MraZ is a DNA-binding transcriptional regulator found across many bacteria, and our target was the version from Eubacteriales, possibly as a single domain. Target sequence: MAADFAGSFEHSLDSKGRVIIPVSLRDQLGEQFTIALNSENTALALYPLEKWEEIKARLSQVRSTDVKGMMYVRYIMGNAYTGNVMDAQGRILLPQKLRSKVGLARELVFVGMNDHIEIWDASRYQAQEQEAEMDFADLLAHMEERY

The site centers on one long helix of the target, running from Tyr125 to Arg146. It offers an oily strip of Phe136, Leu139, Leu140 and Met143, flanked by acidic residues such as Glu129, Glu133, Asp135 and Asp138. Beside it lie strand residues Ser8, Val111, Met113 and Trp120, and loop residues including Asp4, Ala6, Gly7 and Glu40.

The binder was a 76-residue minibinder that met this surface with its first and third helices. Starting sequence: SPELTEEERERFERQARHFDQAGRLIMEKMGDLELFQLVEGFKEGFLRALEEGQYHMANYIYRQFVKQSREKIYAQ

Predicted starting complex, target first:
């Protein structure tokens, strides 16, 4: 029942800020979906309606008196573009504000993340794995030195 | 399922060992059972993702393991 997105697909952003959604991902994404920031603020996320409703349900549990929690709700909801549909050629418009926040240039990669899709700048995506291993090496060195 | 290059396979094998290295040092140097259990949870998710051919999810789990371990350890 739930979406099961997998794989990676390279596509280019056009001059109007549109990109083709990979054909293999379209059926599970559905007719309407949400474009938002991913949880790390490193990429855009495409959420099928069901997944977006789950996210909203969790956000609705934040109490109005929880100042930091409500700031997070505002940030997530304020950067979400709901009700998106593909055009006749399977393209979507990526909002310029979102593209700027995650540093998208022309070359993009779509990454299946089980129940949602991420859209990354291609160069940044390629760099993340080496950066993580470097950060791990720093952590090991820290632990050996301090403890 | 997508075909892994030799380099990707070697990377995933190396990363799998990183969980064990971290877990060992956490227990030997810090004695922090809660943090150790967190690392073990990441390892389980990582290996399951690999088994299911979800290589981008495995990449994500590894990044989260490193990030969250650093946040917790440097905070001490």
């Amino acid at each position: 029942m739930a979406a099961d997105f997998a794989g990676s697909f390279e596509h280019s952003l056009d001059s109007k800020g549109r990109v083709i959604i990979p054909v293999s991902l379209r059926d599970q994404l559905g007719e309407q979906f949400t474009i938002a920031l991913n949880s790390e603020n490193t990429a855009l996320a495409l959420y099928p309606l069901e997944k977006w409703e789950e996210i909203k349900a969790r956000l609705s549990q934040v109490r109005s008196t929880d100042v930091k929690g409500m700031m997070y709700v505002r940030y997530i909801m304020g950067n979400a573009y709901t009700g998106n549909v593909m055009d006749a050629q399977g393209r979507i418009l990526l909002p310029q504000k979102l593209r700027s926040k995650v540093g998208l240039a022309r070359e993009l990669v779509f990454v299946g993340m089980n129940d949602h899709i991420e859209i990354w700048d291609a160069s940044r995506y390629q760099a993340q794995e080496q950066e993580a291993e470097m950060d791990f090496a720093d952590l090991l060195a820290h632990m050996e030195e301090r403890y | 399922s997508p075909e892994l290059t030799e380099e990707e396979r070697e990377r995933f094998e190396r990363q799998a060992r990183h969980f064990d290295q971290a877990g060992r040092l956490i227990m030997e140097k810090m004695g922090d059972l809660e943090l150790f259990q967190l690392v073990e949870g990441f390892k389980e998710g990582f290996l399951r993702a690999l088994e299911e051919g979800q290589y981008h999810m495995a990449n994500y789990i590894y990044r989260q393991f490193v990030k969250q371990s650093r946040e917790k350890i440097y905070a001490q």

Every structure and every binding outcome here was computed from predicted interfaces; nothing has been measured in the laboratory.

## Design 1: positions 56 and 64

The first design carried two mutations in binder helix 3: histidine 56 to arginine and glutamine 64 to glutamate. His56 had nestled against target Gly7, Ser8, Val111 and Tyr125, with a hydrogen bond to Tyr125. Gln64 had hydrogen-bonded to target Glu40.

The pair was predicted to weaken binding, so the start remained the current lead. Arg56 kept only marginal contact, and Glu64 had no lasting partner. Nearby, binder Arg63 lost its salt bridge with target Glu40. A likely contributor is charge: Glu64 put a second acid near Glu40.

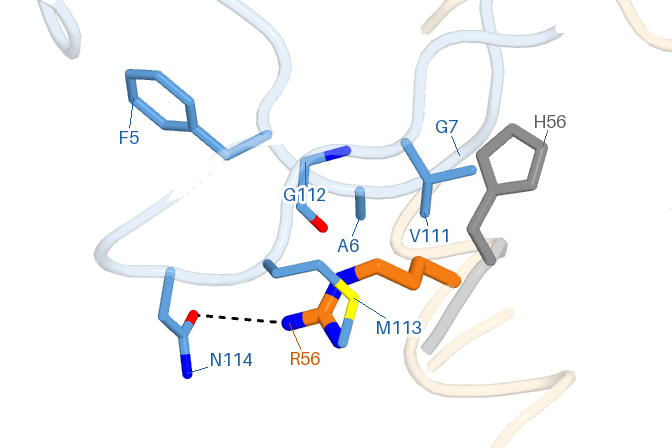
Histidine 56 to arginine, with the old side chain gray, the new one orange, and target residues Phe5, Ala6, Gly7, Val111, Gly112, Met113 and Asn114 blue. Each close-up shows one of several predicted models, with close polar atoms joined by dashes; the text goes by what most predictions agree on, which may be fewer bonds.

## Design 2: positions 22 and 36

Next came alanine 22 to leucine, in helix 1, and phenylalanine 36 to tyrosine, in helix 2. Ala22 had touched target Phe136, while Phe36 had no steady contact with the target.

Computed binding went up, and this design became the current lead. Leu22 reached target Phe136, Leu139 and Met143; Tyr36 still touched nothing on the target. The larger oily side chain plausibly suited that oily strip, though the two mutations were never separated.

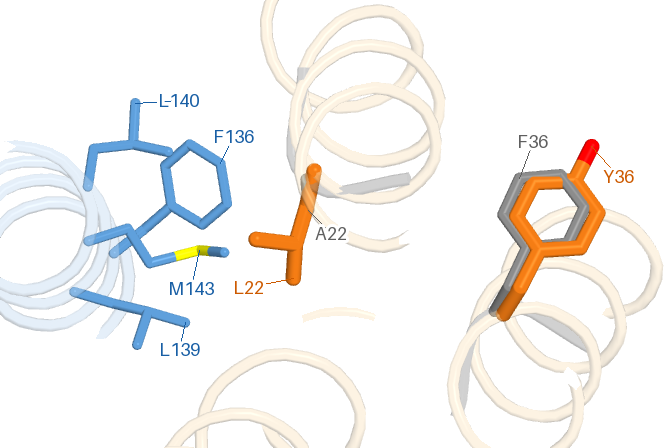
Alanine 22 to leucine and phenylalanine 36 to tyrosine, with target residues Phe136, Leu139, Leu140 and Met143.

## Design 3: positions 22 and 62

Here leucine 22 became glutamate and, in helix 3, tyrosine 62 became leucine. Leu22 held the oily contacts just described; Tyr62 lay against target Ala132 and Glu133.

The design was predicted to be badly damaging, and the current lead stayed put. The model gave no reliable placement for it, so new contacts can't be read. One plausible problem is a charged Glu22 facing an oily surface, but the loss of Tyr62 may also have mattered.

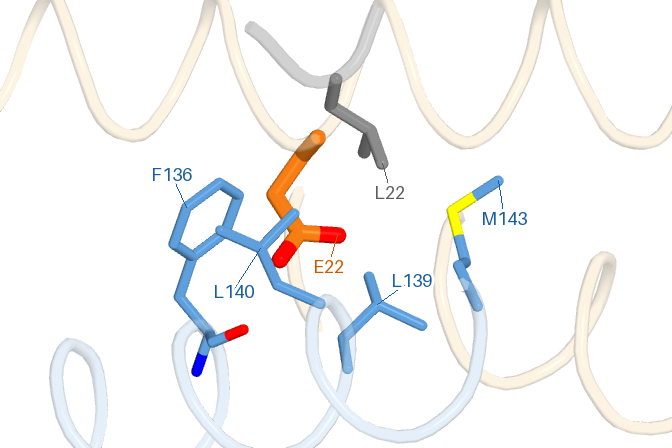
Leucine 22 to glutamate, laid onto the earlier design's pose, near target residues Phe136, Leu139, Leu140 and Met143.

## Design 4: position 63

A single mutation followed: arginine 63 to phenylalanine, in helix 3. Arg63 had formed a salt bridge with target Glu40 and rested on target Gln128.

Predicted affinity fell sharply, and the mutation was not kept. Phe63 still touched Gln128, but the salt bridge was gone, and binder Tyr60 also lost its contact with Glu40. The simplest inference is that an uncharged ring could not replace arginine's positive charge beside an acid.

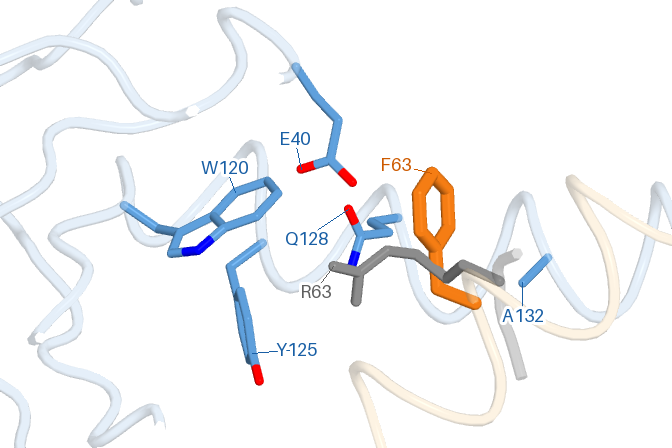
Arginine 63 to phenylalanine, with target residues Glu40, Trp120, Tyr125, Gln128 and Ala132.

## Design 5: positions 14, 29 and 63

Three basic residues changed together: arginine 14 to glutamine, lysine 29 to serine, and arginine 63 to lysine. Arg14 had paired with target Glu133, Lys29 had lain against target Tyr147, and Arg63 had bridged to target Glu40.

This was expected to be a much weaker binder, so the lead did not move. Its pose was too uncertain to show what replaced those contacts. Two of the mutations removed positive charge from a binder facing an acidic surface, which may explain part of the loss. Lysine 63 kept its charge, and its own share can't be told.

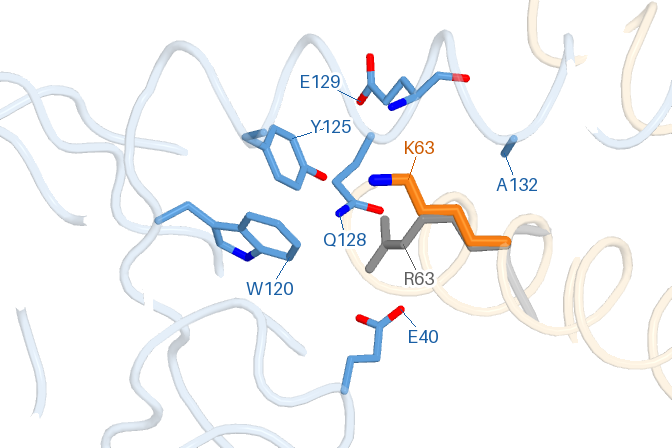
Arginine 63 to lysine, laid onto the earlier design's pose, near target residues Glu40, Trp120, Tyr125, Gln128, Glu129 and Ala132.

## Design 6: positions 56, 57 and 73

All three mutations were in helix 3: histidine 56 to tyrosine, methionine 57 to arginine, and isoleucine 73 to tyrosine. His56 had its cluster of contacts around target Tyr125, Met57 touched target Met113, and Ile73 packed between target Leu139 and Met143.

Computed binding went down, and the lead was unchanged. Tyr73 kept its neighbors and added target His142, yet Tyr56 now met only Met113, and Arg57 found no steady partner. A charged residue in place of Met57, beside an oily methionine, is one possible reason among three.

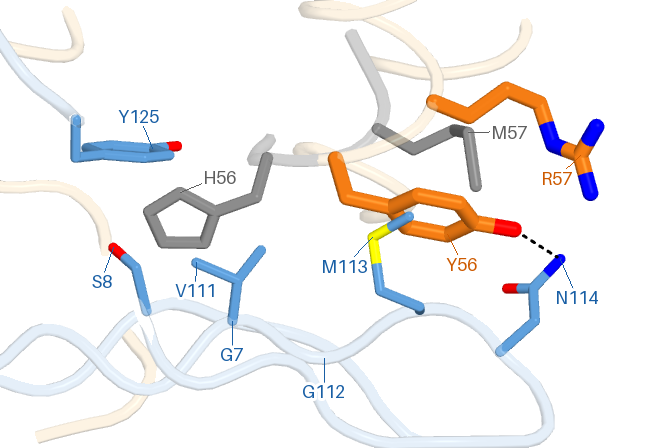
Histidine 56 to tyrosine and methionine 57 to arginine, with target residues Gly7, Ser8, Val111, Gly112, Met113, Asn114 and Tyr125.

## Design 7: positions 21, 25 and 73

Now three phenylalanines went in, replacing glutamine 21 and leucine 25 in helix 1 and isoleucine 73 in helix 3. Gln21 had touched target Leu140, Leu25 target Met143, and Ile73 both Leu139 and Met143.

The trio was predicted to weaken binding and was set aside. Phe25 actually gained contacts with target Glu144 and Tyr147, and Phe73 kept its old ones, but Phe21 lost Leu140. Binder Leu22 also let go of Leu139. Perhaps the bulky rings disturbed the packing around them; the contacts alone don't settle it.

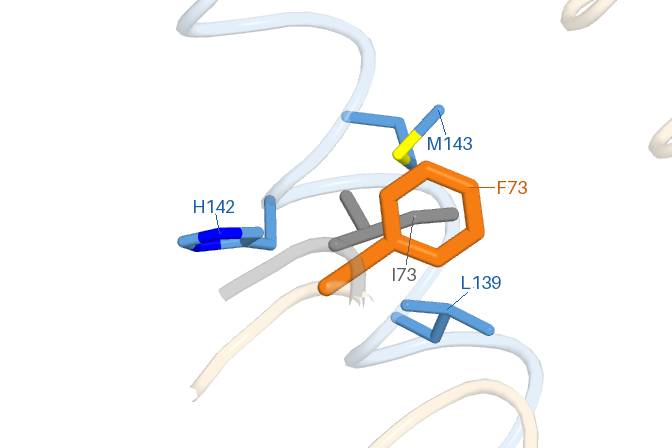
Isoleucine 73 to phenylalanine, with target residues Leu139, His142 and Met143.

## Design 8: position 54

Glutamine 54 to arginine changed the loop just before helix 3. Gln54 had hydrogen-bonded to target Asp4 and to the backbone of target Phe5.

The mutation was predicted to be advantageous, and it entered the current lead. Arg54 formed a salt bridge with Asp4 and a hydrogen bond to target Asn114, while binder Met57 also gained contact with Asn114. Positive charge opposite an aspartate is the likely benefit.

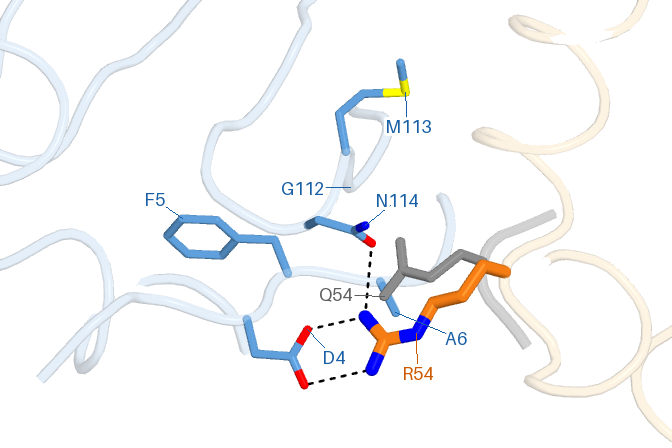
Glutamine 54 to arginine, with target residues Asp4, Phe5, Ala6, Gly112, Met113 and Asn114.

## Design 9: positions 21, 30 and 45

This design combined glutamine 21 to glutamate and methionine 30 to glutamate, both in helix 1, with glycine 45 to alanine in helix 2. Gln21 had touched target Leu140, Met30 had lain on target Met143 and Tyr147, and Gly45 met nothing on the target.

Predicted affinity rose, and all three mutations were carried forward. Glu30 formed a salt bridge with target Arg146, Glu21 made only glancing contact, and Ala45 made none. Binder Arg70 also gained a salt bridge with target Asp138. The new charge pair at Arg146 is a reasonable explanation, but no mutation was tested alone.

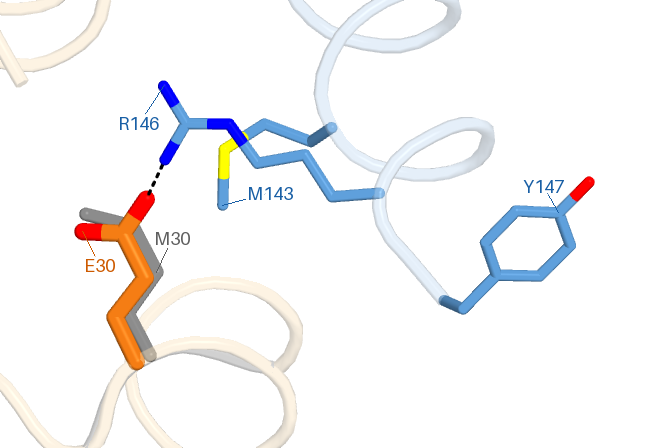
Methionine 30 to glutamate, with target residues Met143, Arg146 and Tyr147.

## Design 10: position 70

Arginine 70 to glutamine, in helix 3, was tried by itself. Arg70 had bridged to target Asp138, hydrogen-bonded to the backbone of target Asp135, and packed on Asp135 and Leu139.

It was predicted to be strongly damaging, and Arg70 stayed. Gln70 retained only Leu139, and binder Tyr74 lost its hydrogen bond to Asp138. Glutamine is polar but neutral, so it could not restore the salt bridge.

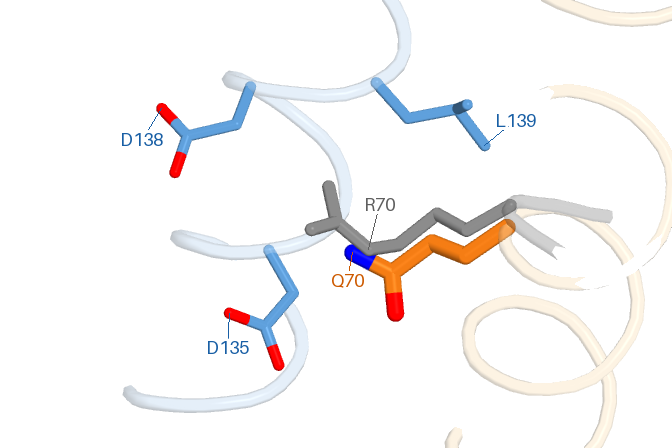
Arginine 70 to glutamine, with target residues Asp135, Asp138 and Leu139.

## Design 11: position 54

The loop was revisited with arginine 54 to leucine. In the current lead, Arg54 bridged to target Asp4, hydrogen-bonded to Asn114, and touched Ala6.

A much weaker binder was expected, and the lead held. Leu54 made no steady contact, and binder His56 lost its contacts with target Gly7 and Ser8. Leucine offers neither charge nor hydrogen bonding for Asp4, which probably contributed.

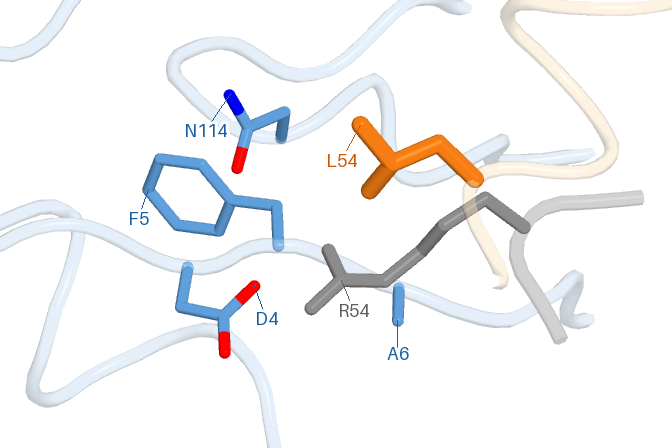
Arginine 54 to leucine, with target residues Asp4, Phe5, Ala6 and Asn114.

## Design 12: position 11

Arginine 11 to methionine lay near the start of helix 1. Arg11 had both packed against target Glu129 and formed a salt bridge with it.

Computed binding dropped steeply, so arginine was retained. The variant's placement was unreliable, leaving its contacts unknown. Methionine is uncharged, and losing the attraction to Glu129 is the likeliest cost.

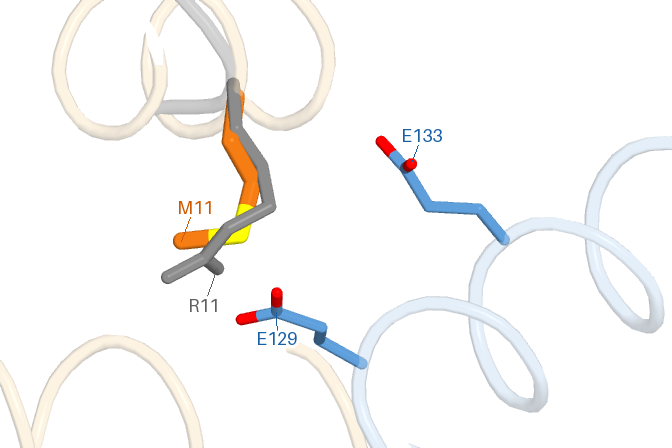
Arginine 11 to methionine, laid onto the earlier design's pose, near target residues Glu129 and Glu133.

## Design 13: position 54

The same loop position then went from arginine 54 to aspartate, putting the contacts with target Asp4, Ala6 and Asn114 at stake again.

The mutation was predicted to weaken binding greatly and went no further. Asp54 had no steady target contact, and His56 lost its hydrogen bond to Ser8 and its packing on Tyr125. An acid facing Asp4 would be expected to repel it.

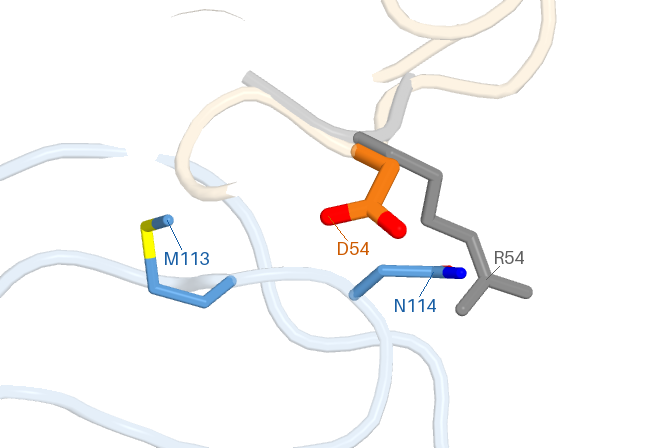
Arginine 54 to aspartate, with the old binder laid onto the new pose, near target residues Met113 and Asn114.

## Design 14: positions 59 and 73

Two helix 3 residues changed: asparagine 59 to valine and isoleucine 73 to threonine. Asn59 had hydrogen-bonded to target Tyr125. Ile73 had packed on Leu139 and Met143, while its backbone hydrogen-bonded to target Arg146.

Together they were predicted to be highly damaging, and neither was adopted. No dependable pose emerged. Valine cannot make a side-chain hydrogen bond, and that may have hurt, but the share due to threonine 73 is unknown.

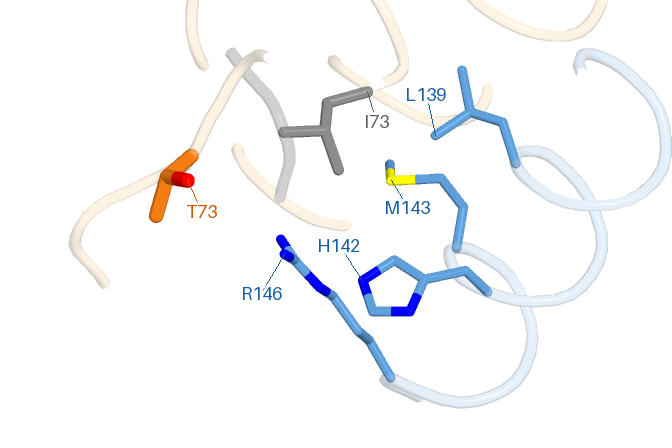
Isoleucine 73 to threonine, laid onto the earlier design's pose, near target residues Leu139, His142, Met143 and Arg146.

## Design 15: position 69

Serine 69 to threonine was a small change in helix 3. Ser69 had only grazed target Leu139.

Predicted affinity fell, and serine remained in the lead. Thr69 grazed Leu139 just as serine had, so the contacts do not explain the loss.

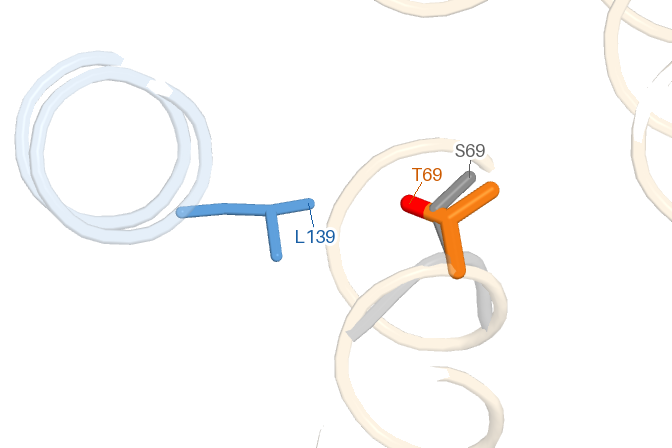
Serine 69 to threonine, with target residue Leu139.

## Design 16: positions 54 and 70

Finally, arginine 54 to methionine was paired with arginine 70 to serine. These arginines bridged to target Asp4 and Asp138, respectively.

The double mutant was expected to be a far weaker binder, and the current lead stood. Its pose was unreliable, but both replacements are neutral, so losing two positive charges near acids is a sensible inference.

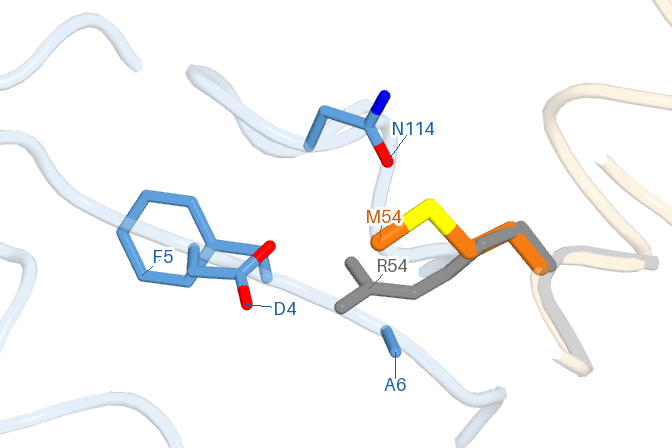
Arginine 54 to methionine, laid onto the earlier design's pose, near target residues Asp4, Phe5, Ala6 and Asn114.

The best overall was therefore design 9, carrying leucine 22, tyrosine 36, arginine 54, glutamate 21, glutamate 30 and alanine 45. It was predicted to bind far more strongly than the start. Final sequence: SPELTEEERERFERQARHFDELGRLIMEKEGDLELYQLVEGFKEAFLRALEEGRYHMANYIYRQFVKQSREKIYAQ

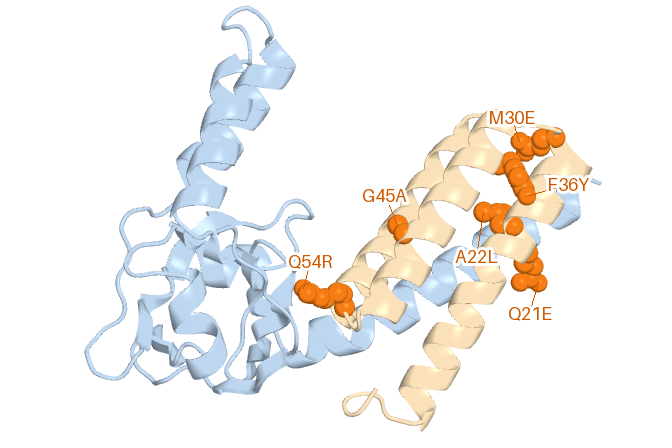
The whole final complex, with the target pale blue, the binder pale orange, and side chains that differ from the start shown as orange spheres.

## What this target wants from a binder

The predictions favored positive charge opposite the target's acids. The clearest cases were arginines 11, 54, 63 and 70, facing Glu129, Asp4, Glu40 and Asp138: each lost heavily in at least one single-mutation test. Arg14, opposite Glu133, fits the pattern but was changed only in a group. Near Arg146 the preference seemed to flip, with glutamate 30 arriving in a favorable trio.

Along Phe136, Leu139 and Met143, the predictions favored oily side chains of moderate size: leucine 22 and isoleucine 73. Tyrosine, phenylalanine and threonine at 73 all appeared in weaker designs, though always with other mutations. Histidine 56 and asparagine 59, both near Tyr125, also looked worth keeping, with the same caution.

What to avoid, then, is neutral or acidic residues where arginine meets an acid, and charge against the oily strip. Even a glancing position such as serine 69 deserves care, since a small change there was predicted to cost affinity for reasons the contacts don't reveal.